The target was a C40 family peptidase from Nocardia.

Target sequence: MAEFLATAGVNLAETLNEVGSSSGSAEFPLPIASPRGLAALALATTQVGKPYQWGGNGPHAWDCSGLVQWAYRQVGIKLPRTTWEQAKVGIPVAFIGLAPGDVVVLNRDGSHVGIYAGMGQILNAYDWGVPVGLTPLREFNIYAIRRFF

Starting binder sequence: MKLSYEEVEKEFKRLLREKKRAKSDKEMDKIFEKMKEALMEAVKNGMSIEEVAGLGPFLIPALYIREEMKKKNQ

Folding the sequences together gives this model.
Amino acid sequence: MAEFLATAGVNLAETLNEVGSSSGSAEFPLPIASPRGLAALALATTQVGKPYQWGGNGPHAWDCSGLVQWAYRQVGIKLPRTTWEQAKVGIPVAFIGLAPGDVVVLNRDGSHVGIYAGMGQILNAYDWGVPVGLTPLREFNIYAIRRFF
Amino acid sequence: MKLSYEEVEKEFKRLLREKKRAKSDKEMDKIFEKMKEALMEAVKNGMSIEEVAGLGPFLIPALYIREEMKKKNQ
């Protein structure tokens, strides 16, 4: 298990090098991401391009918390349905420790949620007319960050 | 399609190299869809959670490049 997780971190670095130069020494090292979190992120990424729908539970359309719930269910973790409930489960994470796969509840009122994808990006079902995809994290206030194992 | 972890990893690396050379949204979307299909097929054929976690990092840079290309075309 530990070797496989270390390999996942190496694969990310190799992938980033292949798709473009990254400044090396000024960047923080990648935190140790949860393997289930990384898998949930990968599975959520397969939904990119699908439409947003209020109350959407898939497989054809998603709302924000429904996508996150589905992704984590695929890796054996049952999340509650709403953003506010999702903000209350798992291990709390400080912003400095944010890692790909973390569930990030967003807006000052906690009304939105996505999965941190690294590189300052949130993978989310954002809003009507916006297909599932990446949105810059800096567009949001952060309400809670939660990690699951 | 027969997919082991090593075969999917090799295919993802190949597709990411093609993606770096792609010059249009259509080429980028096509490559990204191939990567999604490969992962979903492997999951259907029983790929473990640990293996999926190892392949996830290949999808995220691919998605990031796709989204950056879309922004430049707007």

The site was a largely nonpolar target surface, comprising a helical stretch from Pro35 to Thr46, nearby Val48 and Val75, and a strand-and-loop patch including Ala117, Met119, Gln121 and Leu134. The binder met it mainly through its second and third helices. All structures and binding effects described here were computed, not measured.

## Variant 1: position 56

Lysine in place of Gly56 left the binder's predicted hold on the target far looser than the starting design's. The glycine had only grazed target Ala42, and the variant had no reliable pose. A long, charged side chain probably lacked room there.

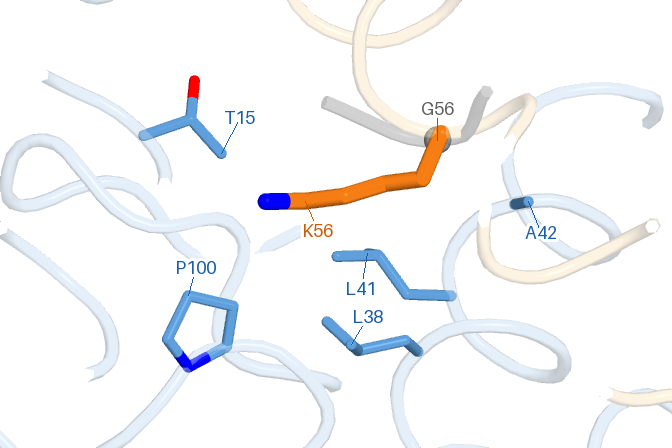
Lysine in place of Gly56, with the old residue gray, the new one orange, and target residues including Leu38, Leu41 and Ala42 blue. Each close-up shows one of several predicted models, with close polar atoms joined by dashes; the text counts only contacts that most of the models share.

## Variant 2: positions 49 and 67

Introducing valine in place of Ile49 and threonine in place of Glu67 raised predicted affinity. Valine kept the packing against target Arg36 and Val75, and threonine, like glutamate, only brushed target Leu134. The binder shifted, bringing its Val52 against target Leu43 while losing some packing elsewhere. Neither substitution could be credited alone, and both were carried forward in the new incumbent, the best design so far.

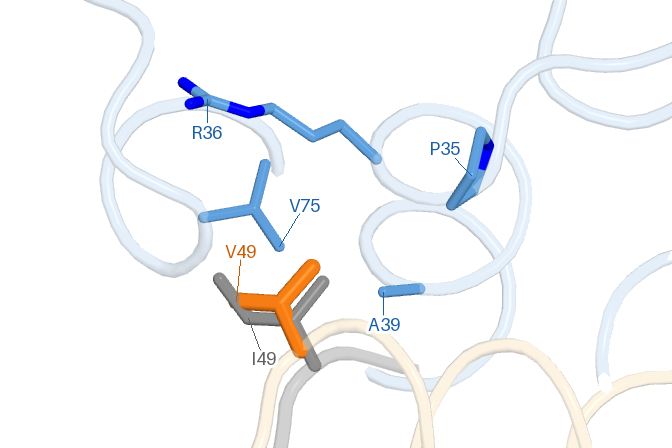
Valine in place of Ile49, with target Pro35, Arg36, Ala39 and Val75.

## Variant 3: positions 64 and 67

Arginine in place of Tyr64, with serine in place of Thr67, appeared detrimental to predicted binding. Tyrosine had lain against target Met119, Gln121 and Leu134. In a shifted pose, arginine kept only Met119 of these and hydrogen-bonded to the backbone of target Ala8. Serine still grazed Leu134, so losing the ring was the likelier cause.

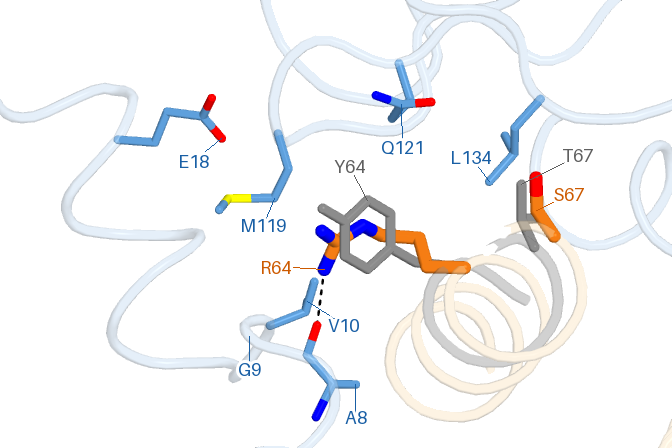
Arginine in place of Tyr64 and serine in place of Thr67, with target Ala8, Met119, Gln121 and Leu134.

## Variant 4: position 53

With leucine in place of Ala53, computed affinity moved sharply downward. Alanine had nestled against target Pro35, Leu38 and Ala39, whereas the variant could not be placed with confidence. The space probably suited a methyl group better than a bulky branch.

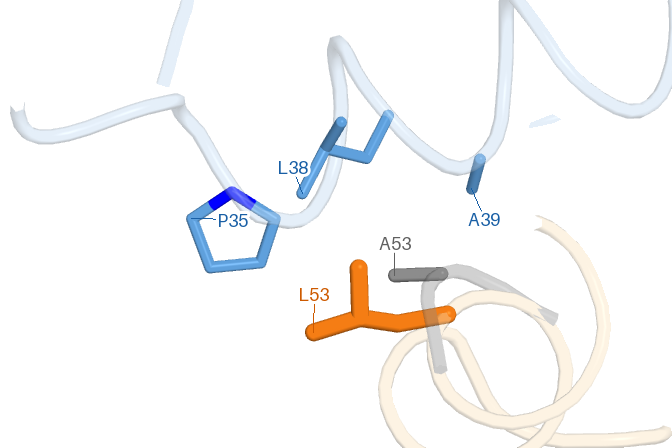
Leucine in place of Ala53, with target Pro35, Leu38 and Ala39.

## Variant 5: positions 58 and 63

With histidine in place of Phe58 and valine in place of Leu63, the modelled grip loosened greatly. No dependable pose emerged. Leu63 had rested on target Val48 and Leu134, which the shorter valine may have failed to reach. Phe58 had no consistent target contact, but could have supported the binder's fold.

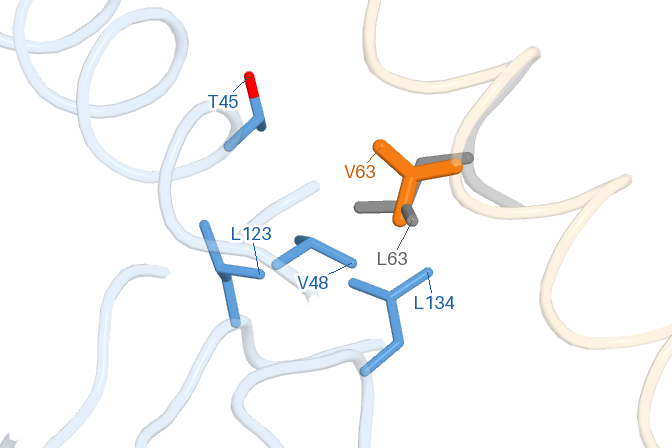
Valine in place of Leu63, with target Thr45, Val48, Leu123 and Leu134.

## Variant 6: positions 5 and 52

On this prediction, glutamine in place of Tyr5 and tyrosine in place of Val52 would make binding much weaker. Tyr5 had only skimmed target Phe4, while Val52 had fitted against target Ala39 and Leu43. The variant's pose was uncertain, possibly because a large ring crowded the target helix.

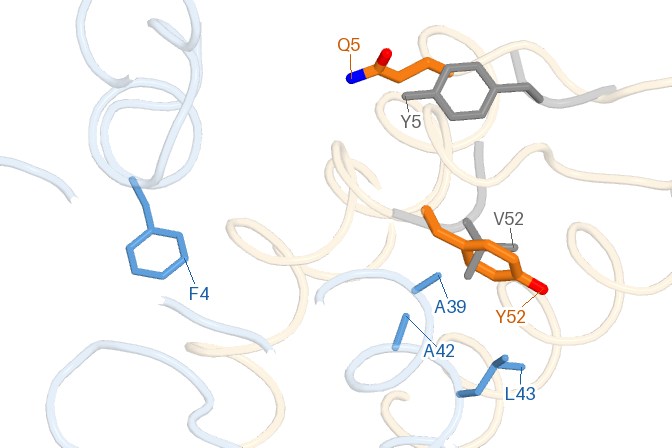
Tyrosine in place of Val52 and glutamine in place of Tyr5, with target Phe4, Ala39 and Leu43.

## Variant 7: position 36

Proline in place of Lys36 left the predicted hold far looser than the incumbent's. Lysine had packed against target Thr46 and hydrogen-bonded to the backbone of target Val48. Proline could not donate that bond and may have distorted the second helix. No reliable pose was found.

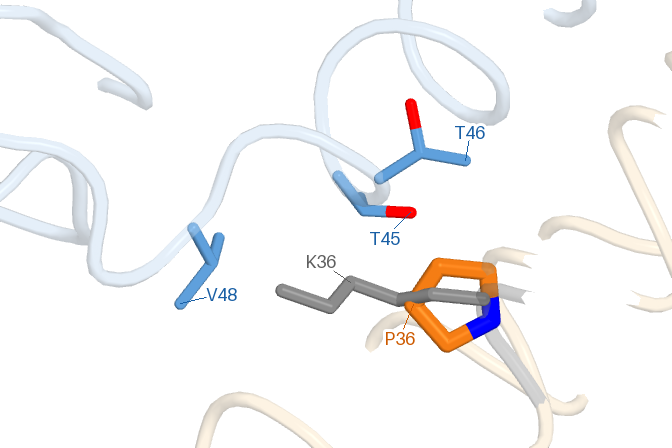
Proline in place of Lys36, with target Thr45, Thr46 and Val48.

## Variant 8: position 53

Introducing valine in place of Ala53 lowered predicted affinity. Valine retained target Pro35, Leu38 and Ala39. Further along the helix, binder Leu63 and Thr67 gained packing, but Ile60 lost target Ala117. Even modest extra bulk seemed to disturb the fit.

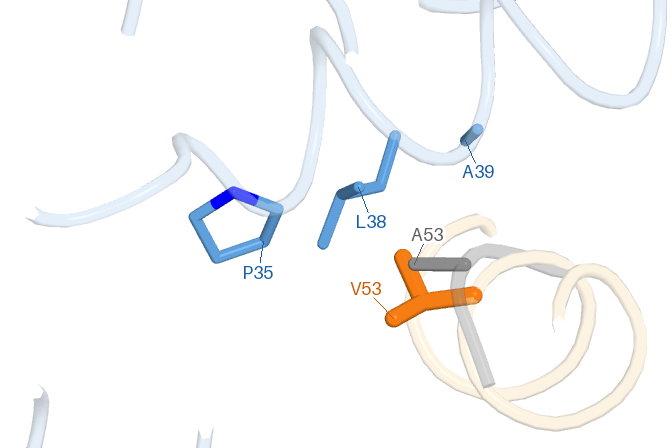
Valine in place of Ala53, with target Pro35, Leu38 and Ala39.

## Variant 9: positions 5 and 24

Phenylalanine in place of Tyr5, with asparagine in place of Ser24, appeared unfavorable for modelled binding. A faint touch on target Phe4 disappeared, and loop position 24 had no lasting target contact either way. The contacts explained little.

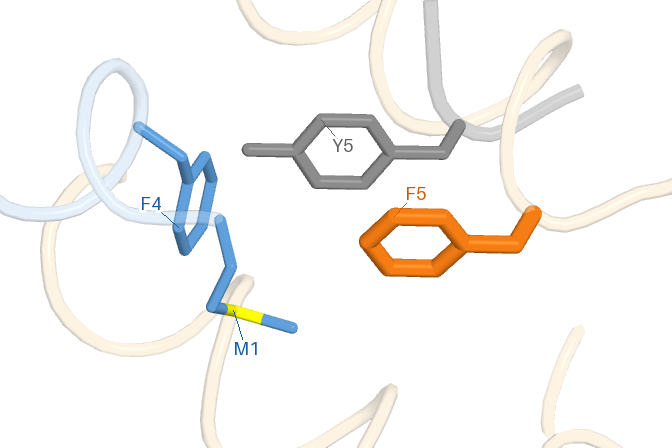
Phenylalanine in place of Tyr5, with target Met1 and Phe4.

## Variant 10: positions 39, 50 and 64

With phenylalanine in place of Leu39, glutamine in place of Glu50 and arginine in place of Tyr64, predicted affinity moved downward. Phenylalanine extended leucine's contact with target Ala42 to Leu43 and Thr46, while glutamine lost glutamate's packing on target Met1 and Phe4. Arginine formed a salt bridge with target Glu18 but again gave up Gln121 and Leu134, suggesting that polar bonds compensated poorly for the ring.

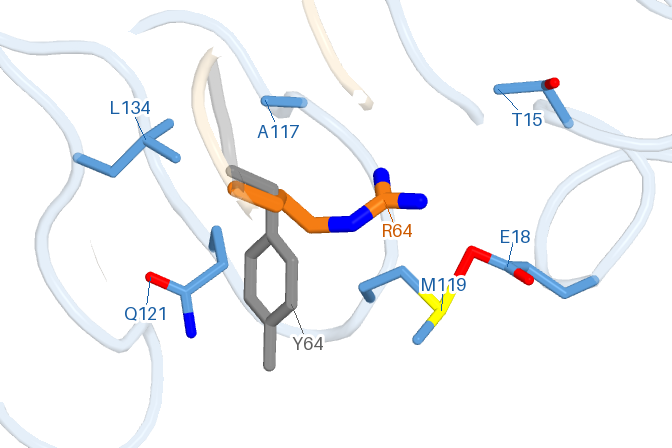
Arginine in place of Tyr64, with target Glu18, Met119, Gln121 and Leu134.

## Variant 11: position 61

With asparagine in place of Pro61, the predicted grip tightened. Neither residue touched the target consistently. The binder shifted so that its Phe32 and Leu63 packed against target Thr45, while Val52 lost target Leu43 and Ile60 lost target Ala117. Removing a proline may have let the third helix settle differently. This variant became the incumbent.

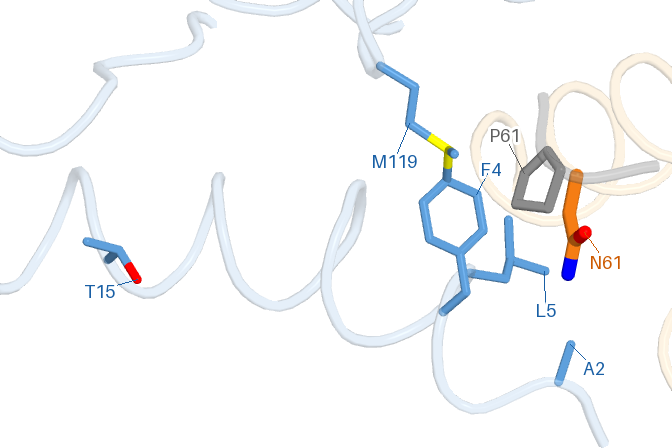
Asparagine in place of Pro61, with target Phe4, Leu5, Thr15 and Met119.

## Variant 12: positions 40 and 63

On this prediction, leucine in place of Met40 and glutamate in place of Leu63 would weaken binding greatly. Met40 had contacted target Thr46, and Leu63 had sat among target Thr45, Val48 and Leu134. The variant lacked a credible pose. Burying a charge in that largely nonpolar patch was the likelier problem, though it was not tested alone.

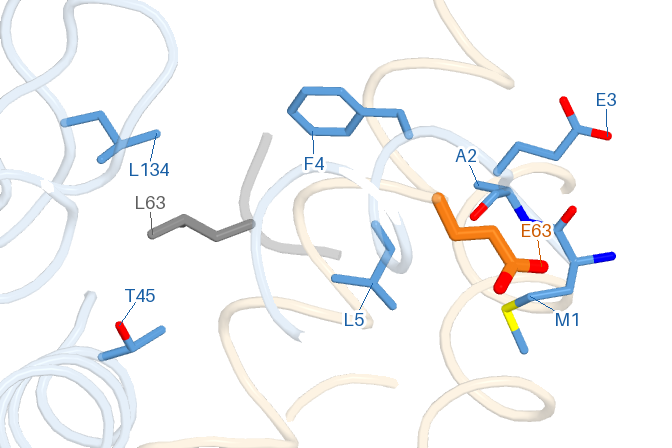
Glutamate in place of Leu63, with the variant laid onto the earlier design's pose beside target Thr45 and Leu134.

## Variant 13: positions 20 and 53

Arginine in place of Lys20 and lysine in place of Ala53 left the computed hold looser than the incumbent's. Position 20 had no regular target contact before or after. Lysine at 53 kept target Pro35 but traded Ala39 for Leu38 as the binder shifted, again suggesting limited room.

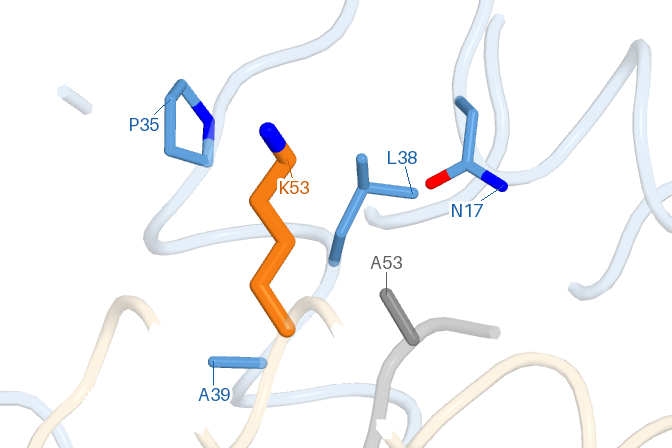
Lysine in place of Ala53, with target Pro35, Leu38 and Ala39.

## Variant 14: positions 16, 43 and 66

Introducing lysine in place of Leu16, leucine in place of Val43 and isoleucine in place of Arg66 greatly lowered predicted affinity. The pose shifted, the new lysine just reached target Glu18, position 43 stayed against target Leu43, and position 66 lost a glancing contact with target Val48. These small changes did not account for so large a drop.

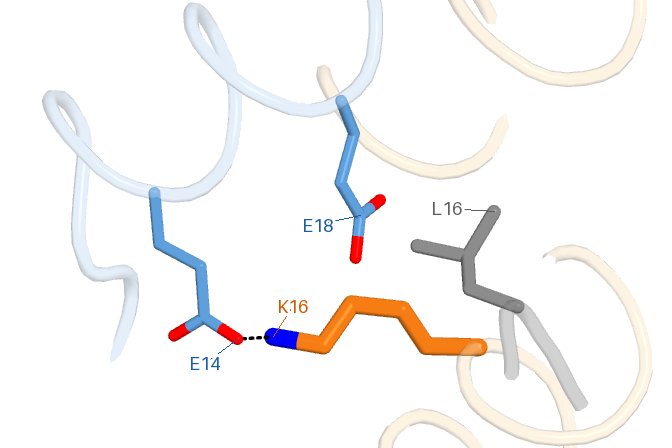
Lysine in place of Leu16, with the old binder laid onto the new pose beside target Glu14 and Glu18.

## Variant 15: positions 16, 53 and 59

Phenylalanine in place of Leu16, valine in place of Ala53 and valine in place of Leu59 together appeared detrimental to predicted binding. Position 16 made no stable target contact, and Val53 added target Leu38. In the shifted pose, Val59 hardly reached target Thr45, which leucine had covered, and binder Phe32 lost it too. Crowding at 53 and a gap at 59 may both have contributed.

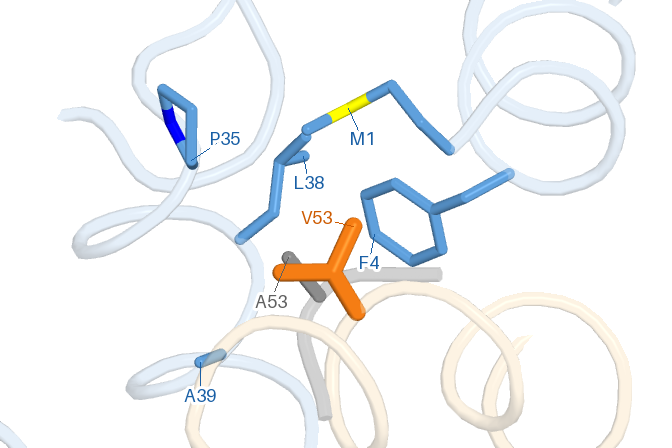
Valine in place of Ala53, with target Pro35, Leu38 and Ala39.

## Variant 16: positions 36 and 60

With leucine in place of Lys36 and valine in place of Ile60, modelled affinity moved steeply downward. The binder shifted, and valine kept target Leu41 while adding Ala117. Leucine still packed against target Thr46 but could not hydrogen-bond to the target's Val48 backbone. As with proline, losing that bond was a plausible cause.

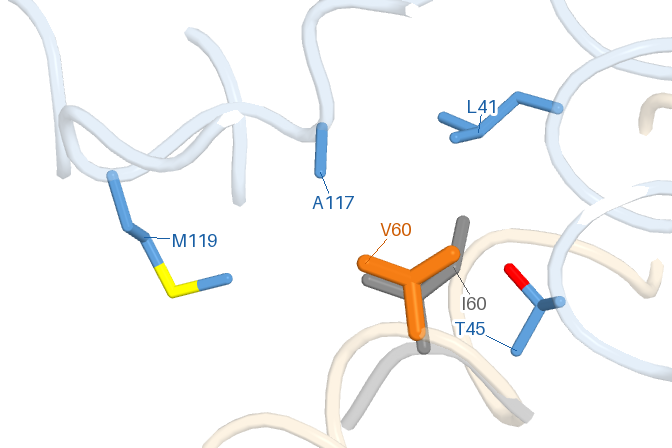
Valine in place of Ile60, with target Leu41, Thr45, Ala117 and Met119.

## Variant 17: positions 19, 60 and 64

With methionine in place of Lys19, valine in place of Ile60 and phenylalanine in place of Tyr64, the predicted grip tightened greatly. Position 19 had no steady contact, and valine kept target Leu41. Tyrosine had hydrogen-bonded to the backbone of target Ala117 and Gly118. Phenylalanine gave up those bonds but added packing on Ala117 and Gln121 to that on Met119 and Leu134. A nonpolar ring may have seated better, though no substitution was isolated. All three entered the new incumbent, and valine's presence here pointed further to Leu36 as the previous variant's weakness.

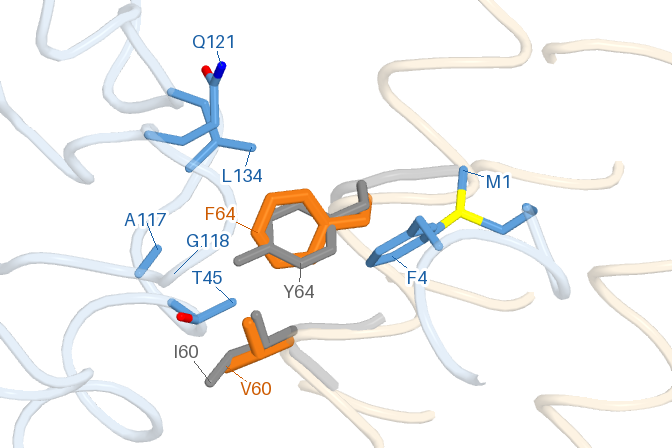
Phenylalanine in place of Tyr64 and valine in place of Ile60, with target Ala117, Gly118, Gln121 and Leu134.

## Variant 18: positions 39, 59 and 68

On this prediction, phenylalanine in place of Leu39, histidine in place of Leu59 and phenylalanine in place of Glu68 would make binding far weaker. Phe39 added target Leu43 and Thr46, His59 hydrogen-bonded to target Thr45 and reached Thr46, and Phe68 met target Gln121. However, the pose shifted and binder Phe32 lost Thr45. The new rings may have displaced a better fit.

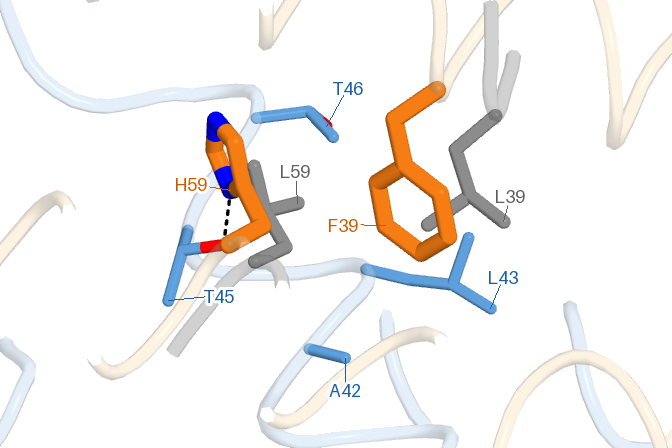
Histidine in place of Leu59 and phenylalanine in place of Leu39, with target Ala42, Leu43, Thr45 and Thr46.

## Variant 19: position 32

Glutamate in place of Phe32 left the predicted hold looser than the incumbent's. The ring had covered target Thr45 and Val48, whereas glutamate only grazed Val48 in a shifted pose. Nonpolar coverage of this patch appeared to matter.

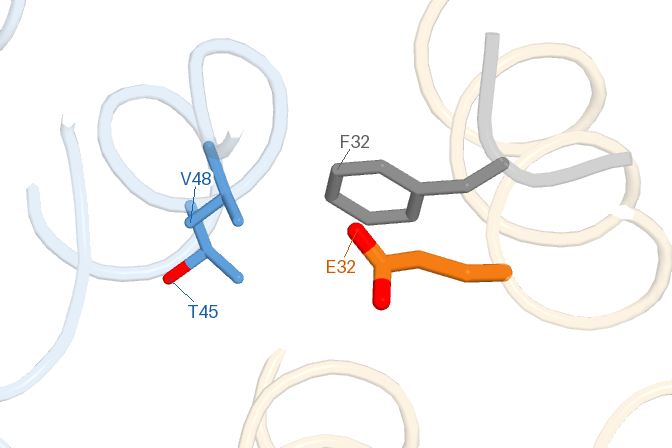
Glutamate in place of Phe32, with target Thr45 and Val48.

## The resulting design

Variant 17 was the best overall, with a confidently modelled interface and far stronger predicted binding than the start. It carried Met19, Val49, Val60, Asn61, Phe64 and Thr67.

Final sequence: MKLSYEEVEKEFKRLLREMKRAKSDKEMDKIFEKMKEALMEAVKNGMSVEEVAGLGPFLVNALFIRTEMKKKNQ

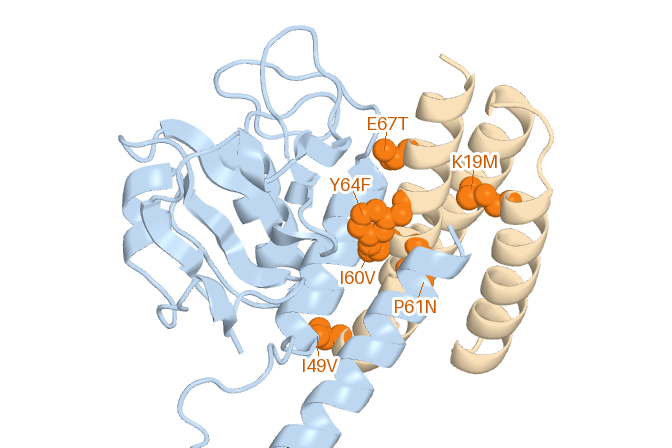
The whole final complex, with the target pale blue, the binder pale orange, and side chains that differ from the start as orange spheres.

## What the target wanted

The predictions favored a close, mostly nonpolar fit. Along the target helix, this meant small binder residues: Gly56 near target Ala42, Ala53 against Pro35 and, less certainly, Val52 against Ala39. Binder Val49, Leu39, Met40 and Val60 supplied further aliphatic packing.

Around target Thr45, Val48 and Leu134, the predictions favored larger hydrophobic side chains, namely binder Phe32, Leu59 and Leu63, with Lys36 donating a hydrogen bond to the target's Val48 backbone. Position 64 fared best with an aromatic ring over target Ala117, Met119, Gln121 and Leu134, and position 61 did better with asparagine than proline.

The predictions disfavored added bulk at 53 or 56, charge at 32, and loss of Lys36. From combined substitutions, they also argued against charge at 63 or 64, shorter side chains at 59 or 63, and rings at 39, 52 or 59, even where new contacts formed.